Reshaping a nanobody against a Paenibacillus DUF2642 protein

Our starting design was a 125-residue nanobody, modelled with its CDR2, CDR3 and neighboring framework lying against the strands of a DUF2642 domain-containing protein from Paenibacillus.

The target sequence: MTLLRFLLNEPLRRRIRLLQAELELLASRVEHLEHALDAASFPDSATRQQIEASIGLSIIIETTGSVIHGTLIAVHPDALEMVDESGRQVIVPAARITTIKL

The starting nanobody: EVQLVESGGGLVQPGGSLRLSCAASGVDFRTYSSGWFRQAPGKGREFVATHVVINGEGRTNYADSVKGRFTISRDNAGNSVYLQMNSLRAEDTAVYYCLFWDPRRPRAGPRSLYWGQGTQVTVSS

Predicted structure:
């Protein structure tokens, strides 16, 4: 690379560095937000562990408007995932859950 | 690309035995959980047995109605799951489905759930 090519590319390299810095800042911000959301999605780690021990078992989830019967298949930071009596995947947001019967 | 094929169903007398197989292909299922579900005519699909894999450790669960009679197992390669059904009763008559799923996703979202097509089990004298 000649000195002239280096100088002619200076505005572009500066823009790339700025975009990279913004990307790193946004990535860090997303990571912090995701960590805070994980900490707030279910009450505590002991309760999460109890629910996780029931993966593969029958479960009843009561929400503000319905009662869902099925099999618990996964525990997510912000939701429970289950298979209902029709064989359908159902994702129940944690914010909507009033009662979990294991 | 991903295929689950159940086999081993059929007609059997009460007290008899059957062994169901579910062969999975198209992706490496060694870290997936698996299970057997059944659906009798006019009824909902119900849990029969599951083999849950979390952090490399497996555990088995059974519906109360089949405990002591049915055994779920998995081959060493992890791509096939089996259900040994002993002491069969008329109430076990149903279409049996295998299921593979990954319970370890860190966030809620679309998930790879793979159902087989079903195999008929009929227990009749």
């Amino acid at each position: 690379m000649t000195l002239l090519r280096f100088l002619l590319n200076e505005p572009l390299r500066r823009r790339i560095r700025l975009l990279q810095a913004e990307l790193e800042l946004l990535a860090s911000r997303v990571e912090h937000l995701e960590h805070a959301l994980d900490a707030a999605s279910f009450p505590d780690s002991a309760t999460r562990q109890q629910i996780e021990a029931s993966i593969g078992l029958s479960i009843i989830i009561e929400t503000t408007g319905s009662v869902i019967h099925g099999t618990l298949i996964a525990v997510h930071p912000d939701a429970l995932e289950m298979v209902d009596e029709s064989g359908r995947q159902v994702i129940v947001p944690a914010a909507r859950i009033t009662t979990i019967k294991l | 690309e991903v295929q689950l094929v159940e086999s081993g169903g059929g007609l059997v007398q009460p007290g008899g035995s059957l062994r169901l197989s579910c062969a999975a292909s198209g992706v490496d299922f060694r870290t997936y959980s698996s299970g057997w579900f059944r659906q009798a005519p006019g009824k909902g699909r119900e849990f029969v047995a599951t083999h849950v894999v979390i952090n490399g450790e497996g555990r088995t669960n059974y519906a109360d109605s089949v405990k002591g009679r049915f055994t779920i197992s998995r081959d060493n390669a992890g791509n096939s799951v089996y259900l040994q059904m002993n002491s069969l009763r008329a109430e076990d008559t149903a279409v049996y489905y295998c299921l593979f799923w990954d319970p370890r996703r860190p966030r809620a979202g679309p998930r790879s759930l793979y159902w087989g097509q079903g195999t008929q089990v009929t227990v009749s004298s």

Residues are numbered sequentially along each chain, without an antibody numbering scheme. Every structure and outcome here was computed, and none was measured.

The binder's CDR2 lay along the target's Glu52 to Gly56, while CDR3 reached target Ile73, Ala74 and Gln89. In the framework, Phe37 rested on target Thr71, and Phe47 and Asn61 on target Leu57. Framework Arg45 and Trp115 hydrogen-bonded to the target backbone at Glu85 and Gly87, respectively.

We begin with W101L/G109D, both in CDR3. The binder's Trp101 had leaned on target Ile73 and hydrogen-bonded to its backbone, while Gly109 had no stable partner. For predicted binding, the pair was very harmful, and no reliable complex emerged. Leucine lacks tryptophan's broad ring and its NH donor, a plausible cause, though Asp109 may have contributed.

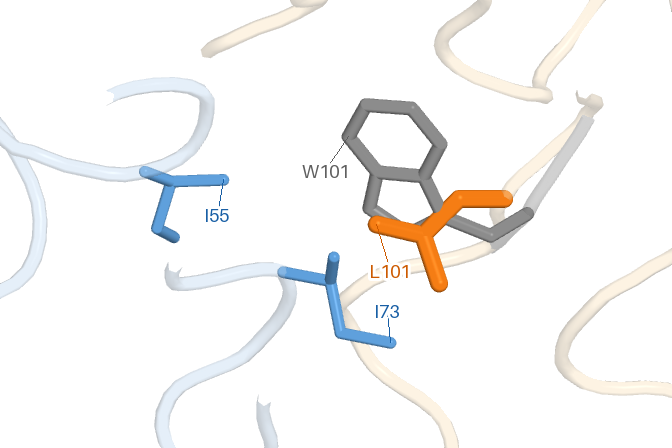
W101L near target Ile55 and Ile73, with the old side chain gray, the new one orange and target residues blue. The close-ups each come from a single predicted structure, whose polar contacts are dashed; the discussion ignores those that don't recur across predictions.

The next step, W101M/P106V/R111T, replaced the same tryptophan and two CDR3 residues that made no lasting contact. Set against the starting design, its predicted binding was far inferior, with no dependable pose. Methionine is hydrophobic and flexible, but it too has no side-chain donor for the target backbone.

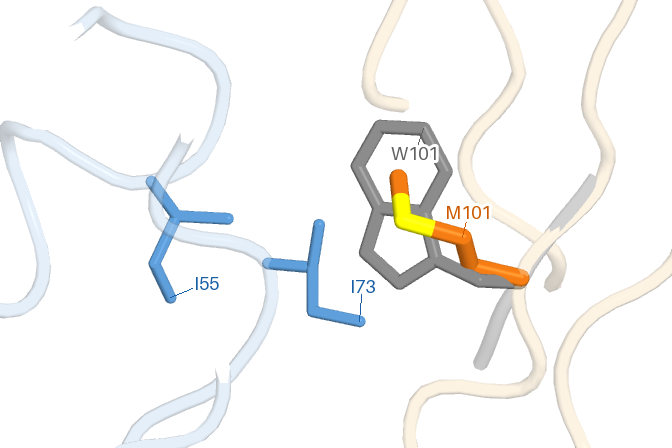
W101M with target Ile55 and Ile73.

Then came R59I/L99P/R107Y. In CDR2, Arg59 had hydrogen-bonded to the backbone of target Glu52 and Ala53; in CDR3, Leu99 grazed target Val83 and Arg107 grazed target His76. Swapping in these changes left a much weaker predicted binder that could not be placed with confidence. Isoleucine cannot make arginine's side-chain hydrogen bonds, and proline may have distorted the base of CDR3.

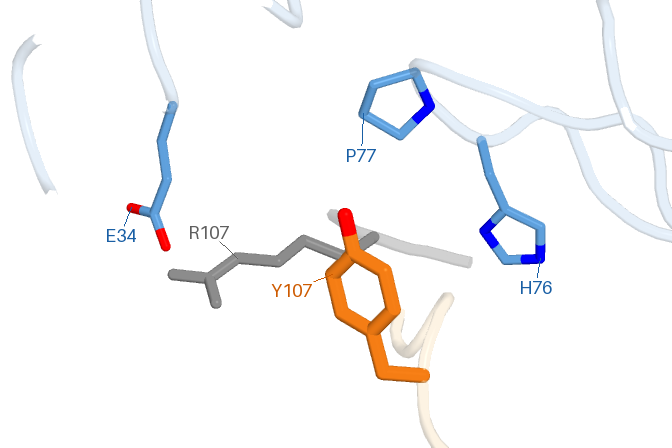
R107Y with target Glu34, His76 and Pro77.

In I54L/N55R/R107Y, that tyrosine came with two CDR2 changes. The binder's Ile54 had only brushed target Glu52 and Ile55, and Asn55 had no regular partner. What followed for predicted binding was enhancement, and this became the best design so far. Leu54 now packed against target Glu52, and Arg55 formed a salt bridge with it, despite sitting near the target's positively charged Arg48. Tyr107 lightly touched target His76 and Asp78, and framework Phe37 picked up target Val83. The closer hold on the glutamate was a likely reason, though no single change was isolated. Tyr107 was evidently tolerable here, shifting suspicion for the previous step toward R59I or L99P.

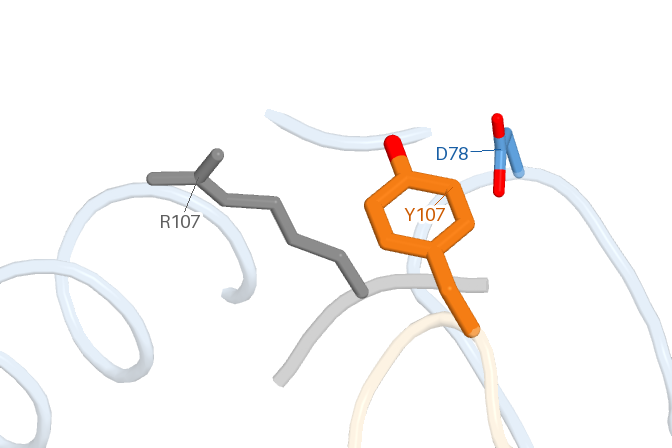
R107Y with target Asp78.

From that design came T50K/V52Y/L113Y. In CDR2, Thr50 had sat against target Gly56, hydrogen-bonding to its backbone, and Val52 against target Ile55. In CDR3, Leu113 lay on target Ile73 and Gln89. Between the best design so far and this variant, the better predicted binder was by far the former; the variant found no convincing pose. All three replacements were larger, so crowding was a reasonable guess.

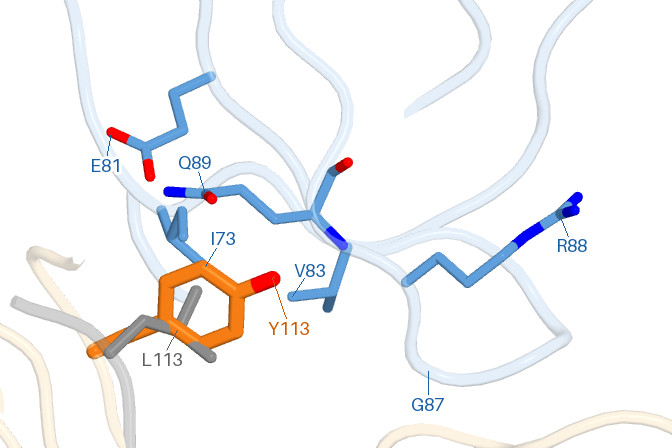
L113Y with target Ile73, Val83 and Gln89.

The step V52H/G109S again replaced the valine against target Ile55, along with a CDR3 glycine that had no steady contact. Modeling suggested that the binder lost a great deal of affinity, and its placement became uncertain. A polar ring may fit poorly where a compact hydrophobic side chain met isoleucine, although serine could also have constrained the loop.

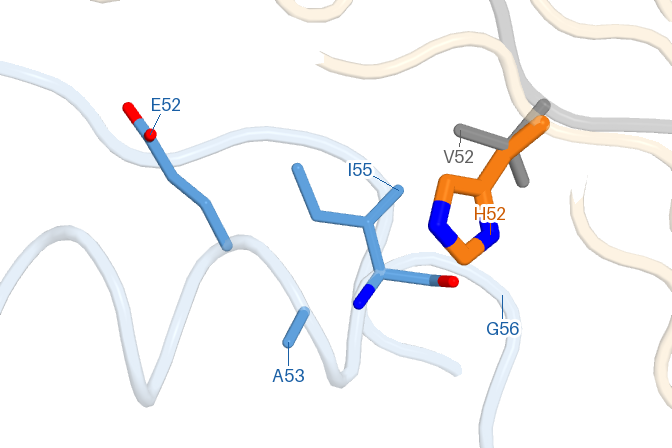
V52H with target Glu52, Ala53, Ile55 and Gly56.

Next, T50S/Y107T/L113G shrank three binder side chains, which had met the target at Gly56, lightly at His76 and Asp78, and at Ile73 and Gln89, respectively. For predicted binding this was severely harmful, leaving no trustworthy pose. Serine keeps threonine's hydroxyl but loses its methyl, and glycine has no side chain at all, so lost packing may have added up.

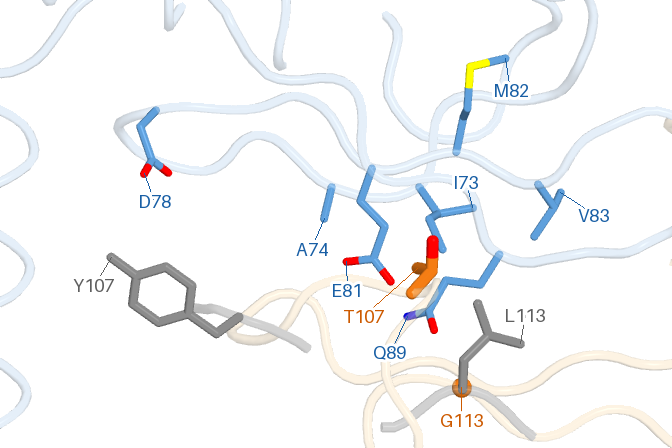
Y107T and L113G with target Ile73, Asp78, Val83 and Gln89.

With P103F/A108Q we stayed in CDR3, where Pro103 had rested on target Ala74 and Ala108 had no consistent contact. Compared with the best design so far, predicted binding was inferior. Phe103 still met target Ala74, Gln108 found no partner, and target Val83 was now touched by binder Leu113 instead of Phe37. The larger ring gained no new partner, and losing proline's rigidity may have cost something.

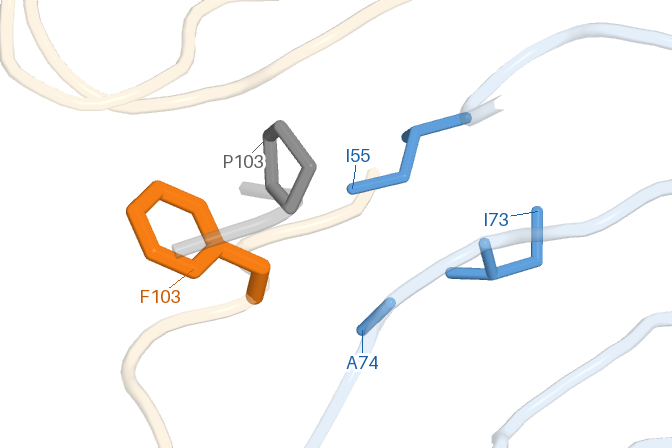
P103F with target Ile55, Ile73 and Ala74.

The pair T50K/R55N replaced the threonine on target Gly56 and the arginine paired with target Glu52. Swapping these in left a far weaker predicted binder with no settled pose. Asparagine would forfeit the salt bridge, but the starting design had docked with Asn55. That pointed toward Lys50, perhaps too long and charged to lie so close to the target backbone.

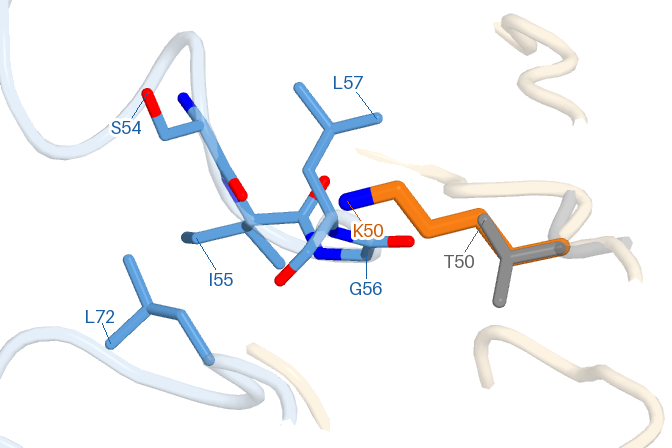
T50K with target Ile55, Gly56 and Leu57.

Then the binder was changed by T50H/W101Y, at the residues hydrogen-bonded to the backbone of target Gly56 and Ile73. What followed was a large predicted impairment, without a credible complex. Both new side chains can donate hydrogen bonds, which suggested that size and donor position mattered as well.

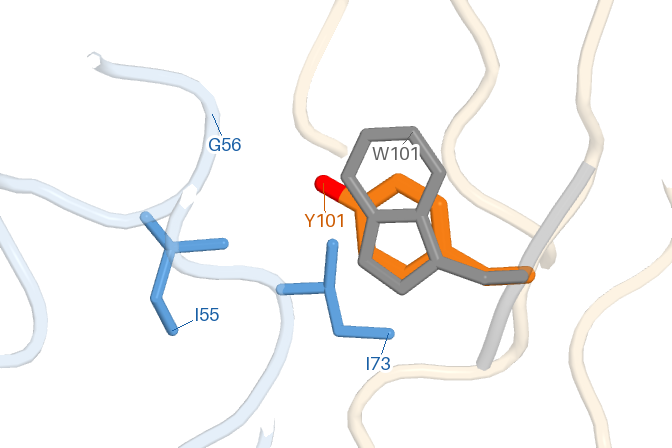
W101Y with target Ile55, Gly56 and Ile73.

In Y107L/A108F, the changes fell on the tyrosine that skimmed target His76 and Asp78 and on its unengaged neighbor. Of this variant and the best design so far, neither was the better predicted binder, so the changes were not kept. Leu107 packed on target His76 and Ile91, while Phe108 made no lasting contact. This patch seemed to accept an aliphatic side chain as well as an aromatic one.

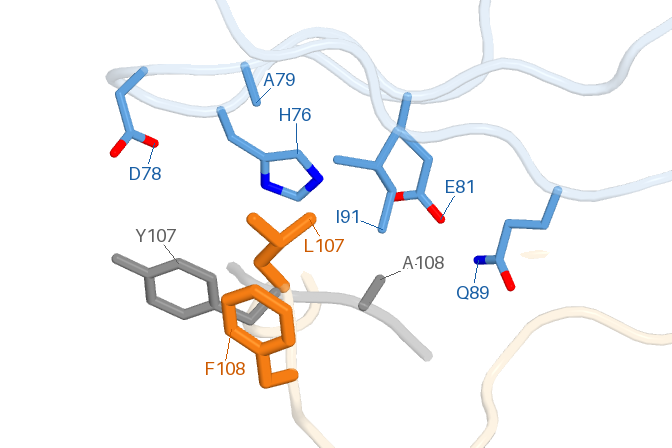
Y107L and A108F with target His76, Asp78 and Ile91.

The step V52M/Y107Q/G109N revisited the valine on target Ile55, that lightly engaged tyrosine and the free glycine. Modeling suggested a steep loss of affinity, with no reliable placement. Methionine is hydrophobic but longer than valine, so shape may matter at binder position 52. However, every variant that changed Val52 also changed Gly109 or other contact residues, leaving the blame unresolved.

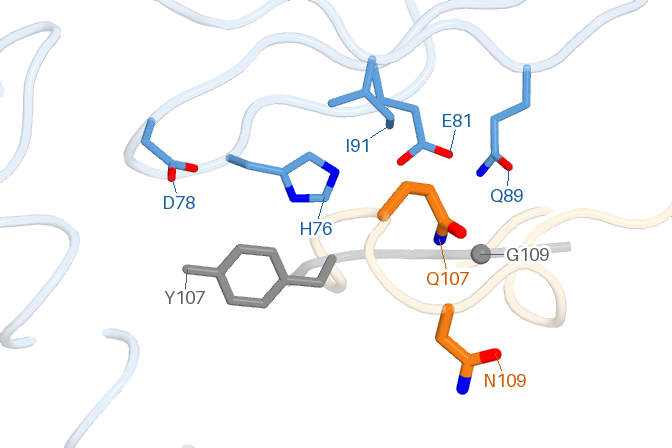
Y107Q and G109N with target His76, Asp78 and Ile91.

Next came D28P/R104E, in CDR1 and CDR3, where neither old residue had a steady hold on the target. For predicted binding the pair was beneficial, and it became the best design so far. Neither new residue made stable contact either, so their own contacts did not explain the gain. In this model, though, Tyr107 packed against target His76, Asp78, Ala79 and Ile91 and hydrogen-bonded to Asp78, while Arg59 also reached the backbone of target Ile55. An indirect effect on loop shape or charge was possible.

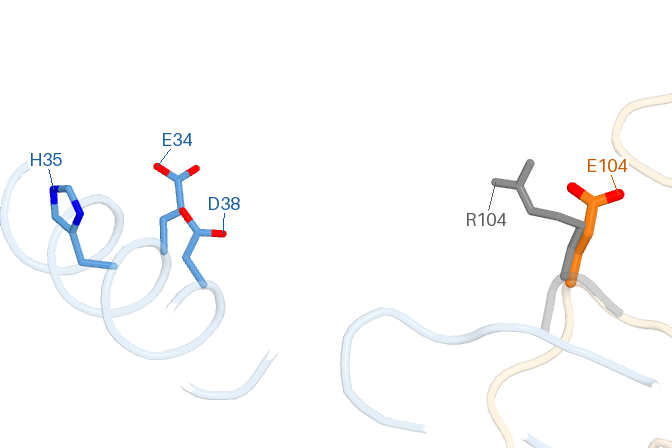
R104E with target Glu34, His35 and Asp38.

On that background, R55K/P103D/Y107N altered the salt bridge to target Glu52, the proline on target Ala74 and the newly seated tyrosine. Against the best design so far, predicted binding was greatly inferior. Lys55 kept the salt bridge, but Asp103 lost its contact and Asn107 merely grazed target Glu34. The likelier cause was therefore in CDR3, where small polar residues failed to preserve the packing.

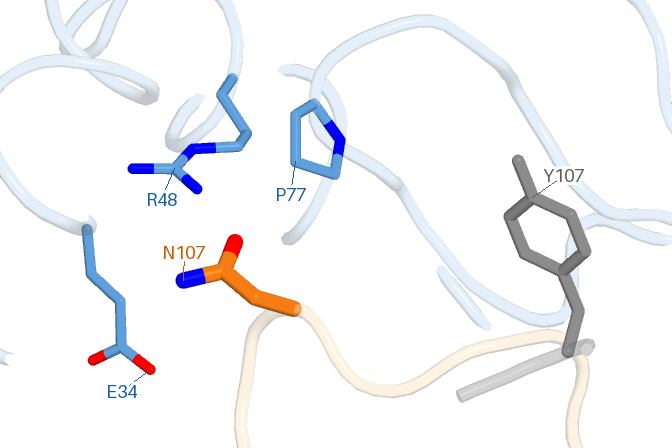
Y107N with target Glu34, Arg48 and Pro77.

With W101L/L113R, the changes struck the tryptophan on target Ile73 and the leucine on target Gln89. Swapping them in left a much weaker predicted binder whose position was unresolved. Every replacement of Trp101 had now accompanied such a loss, consistent with a need for its ring and hydrogen bond, though it was never changed alone.

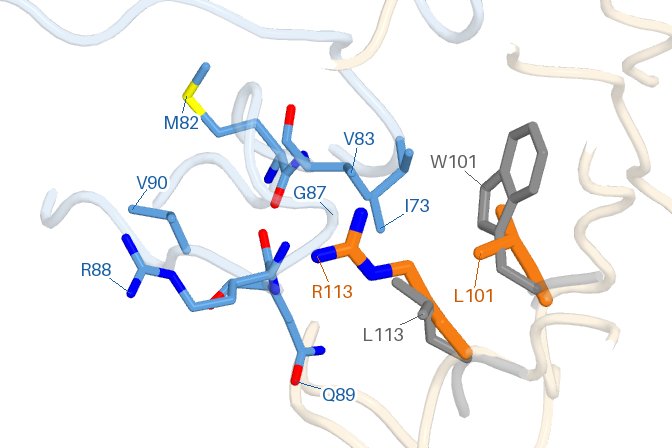
W101L and L113R with target Ile73, Val83 and Gln89.

The binder was then changed by L54G/R59Y. Leu54 had packed on target Glu52, and Arg59 had bonded to the target backbone at Glu52, Ala53 and Ile55. A major predicted impairment followed, and no clear pose remained. Glycine gives up the packing, and tyrosine's lone hydroxyl probably could not stand in for arginine's spread of donors.

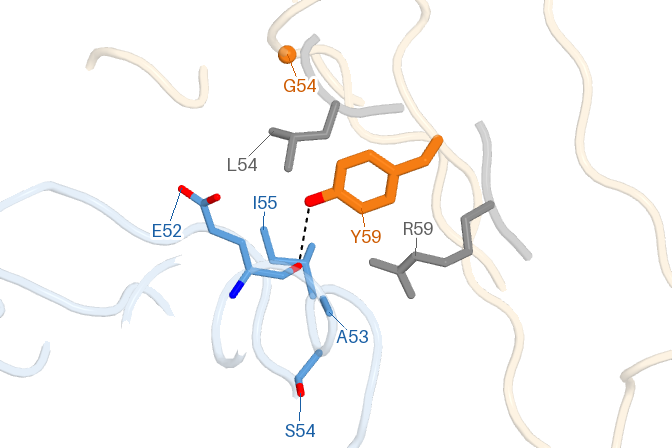
R59Y and L54G with target Glu52, Ala53, Ser54 and Ile55.

In L54D/L99D/R105I, the same leucine on target Glu52 was replaced, together with Leu99 and Arg105, which lightly touched target Val83 and His76, respectively. The better predicted binder, by a wide margin, was the best design so far, as the variant lacked a dependable pose. Asp54 may have repelled the target's glutamate, and Asp99 would have put a charge beside the target's hydrophobic valine.

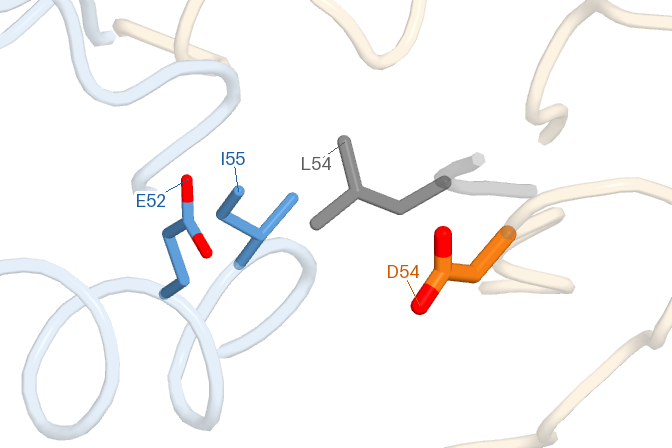
L54D with target Glu52 and Ile55.

The best design overall carried D28P/I54L/N55R/R104E/R107Y. It was predicted to bind far better than the starting design, with a confidently modelled interface.

Its sequence: EVQLVESGGGLVQPGGSLRLSCAASGVPFRTYSSGWFRQAPGKGREFVATHVVLRGEGRTNYADSVKGRFTISRDNAGNSVYLQMNSLRAEDTAVYYCLFWDPERPYAGPRSLYWGQGTQVTVSS

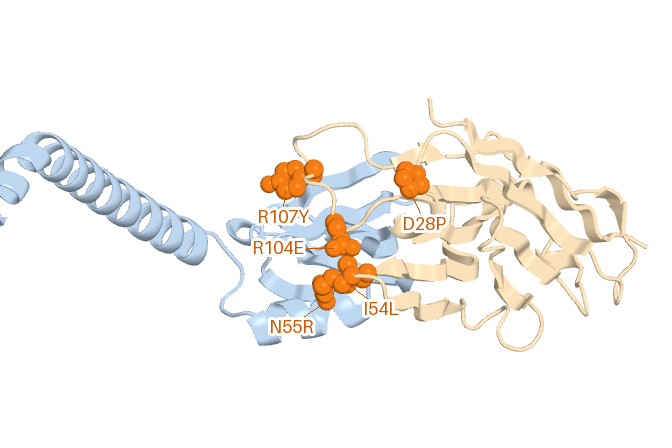
The final complex, with the target pale blue, the binder pale orange and the side chains that differ from the start as orange spheres.

So what does this target want? Since changes always came in groups, each preference is an inference. The predictions favor well-placed donors for the target's backbone: binder Thr50 at Gly56, Arg59 at Glu52, Ala53 and Ile55, and Trp101 at Ile73. They favor compact nonpolar packing, with binder Val52 on target Ile55, Pro103 on target Ala74 and Leu113 on target Gln89, supported by the original framework contacts.

Around target Glu52, they favor leucine at binder position 54 and a positive charge at 55. The patch at target His76 and Ile91 suits a sizeable hydrophobic residue at binder position 107, where tyrosine can also hydrogen-bond to target Asp78. Binder Pro28 and Glu104 are favored as a pair, despite making no steady contact. The predictions argue against bulkier residues at binder positions 50 and 52, glycine or aspartate at 54, proline or aspartate at 99, smaller polar residues at 107, and replacing Arg59, Trp101, Pro103 or Leu113.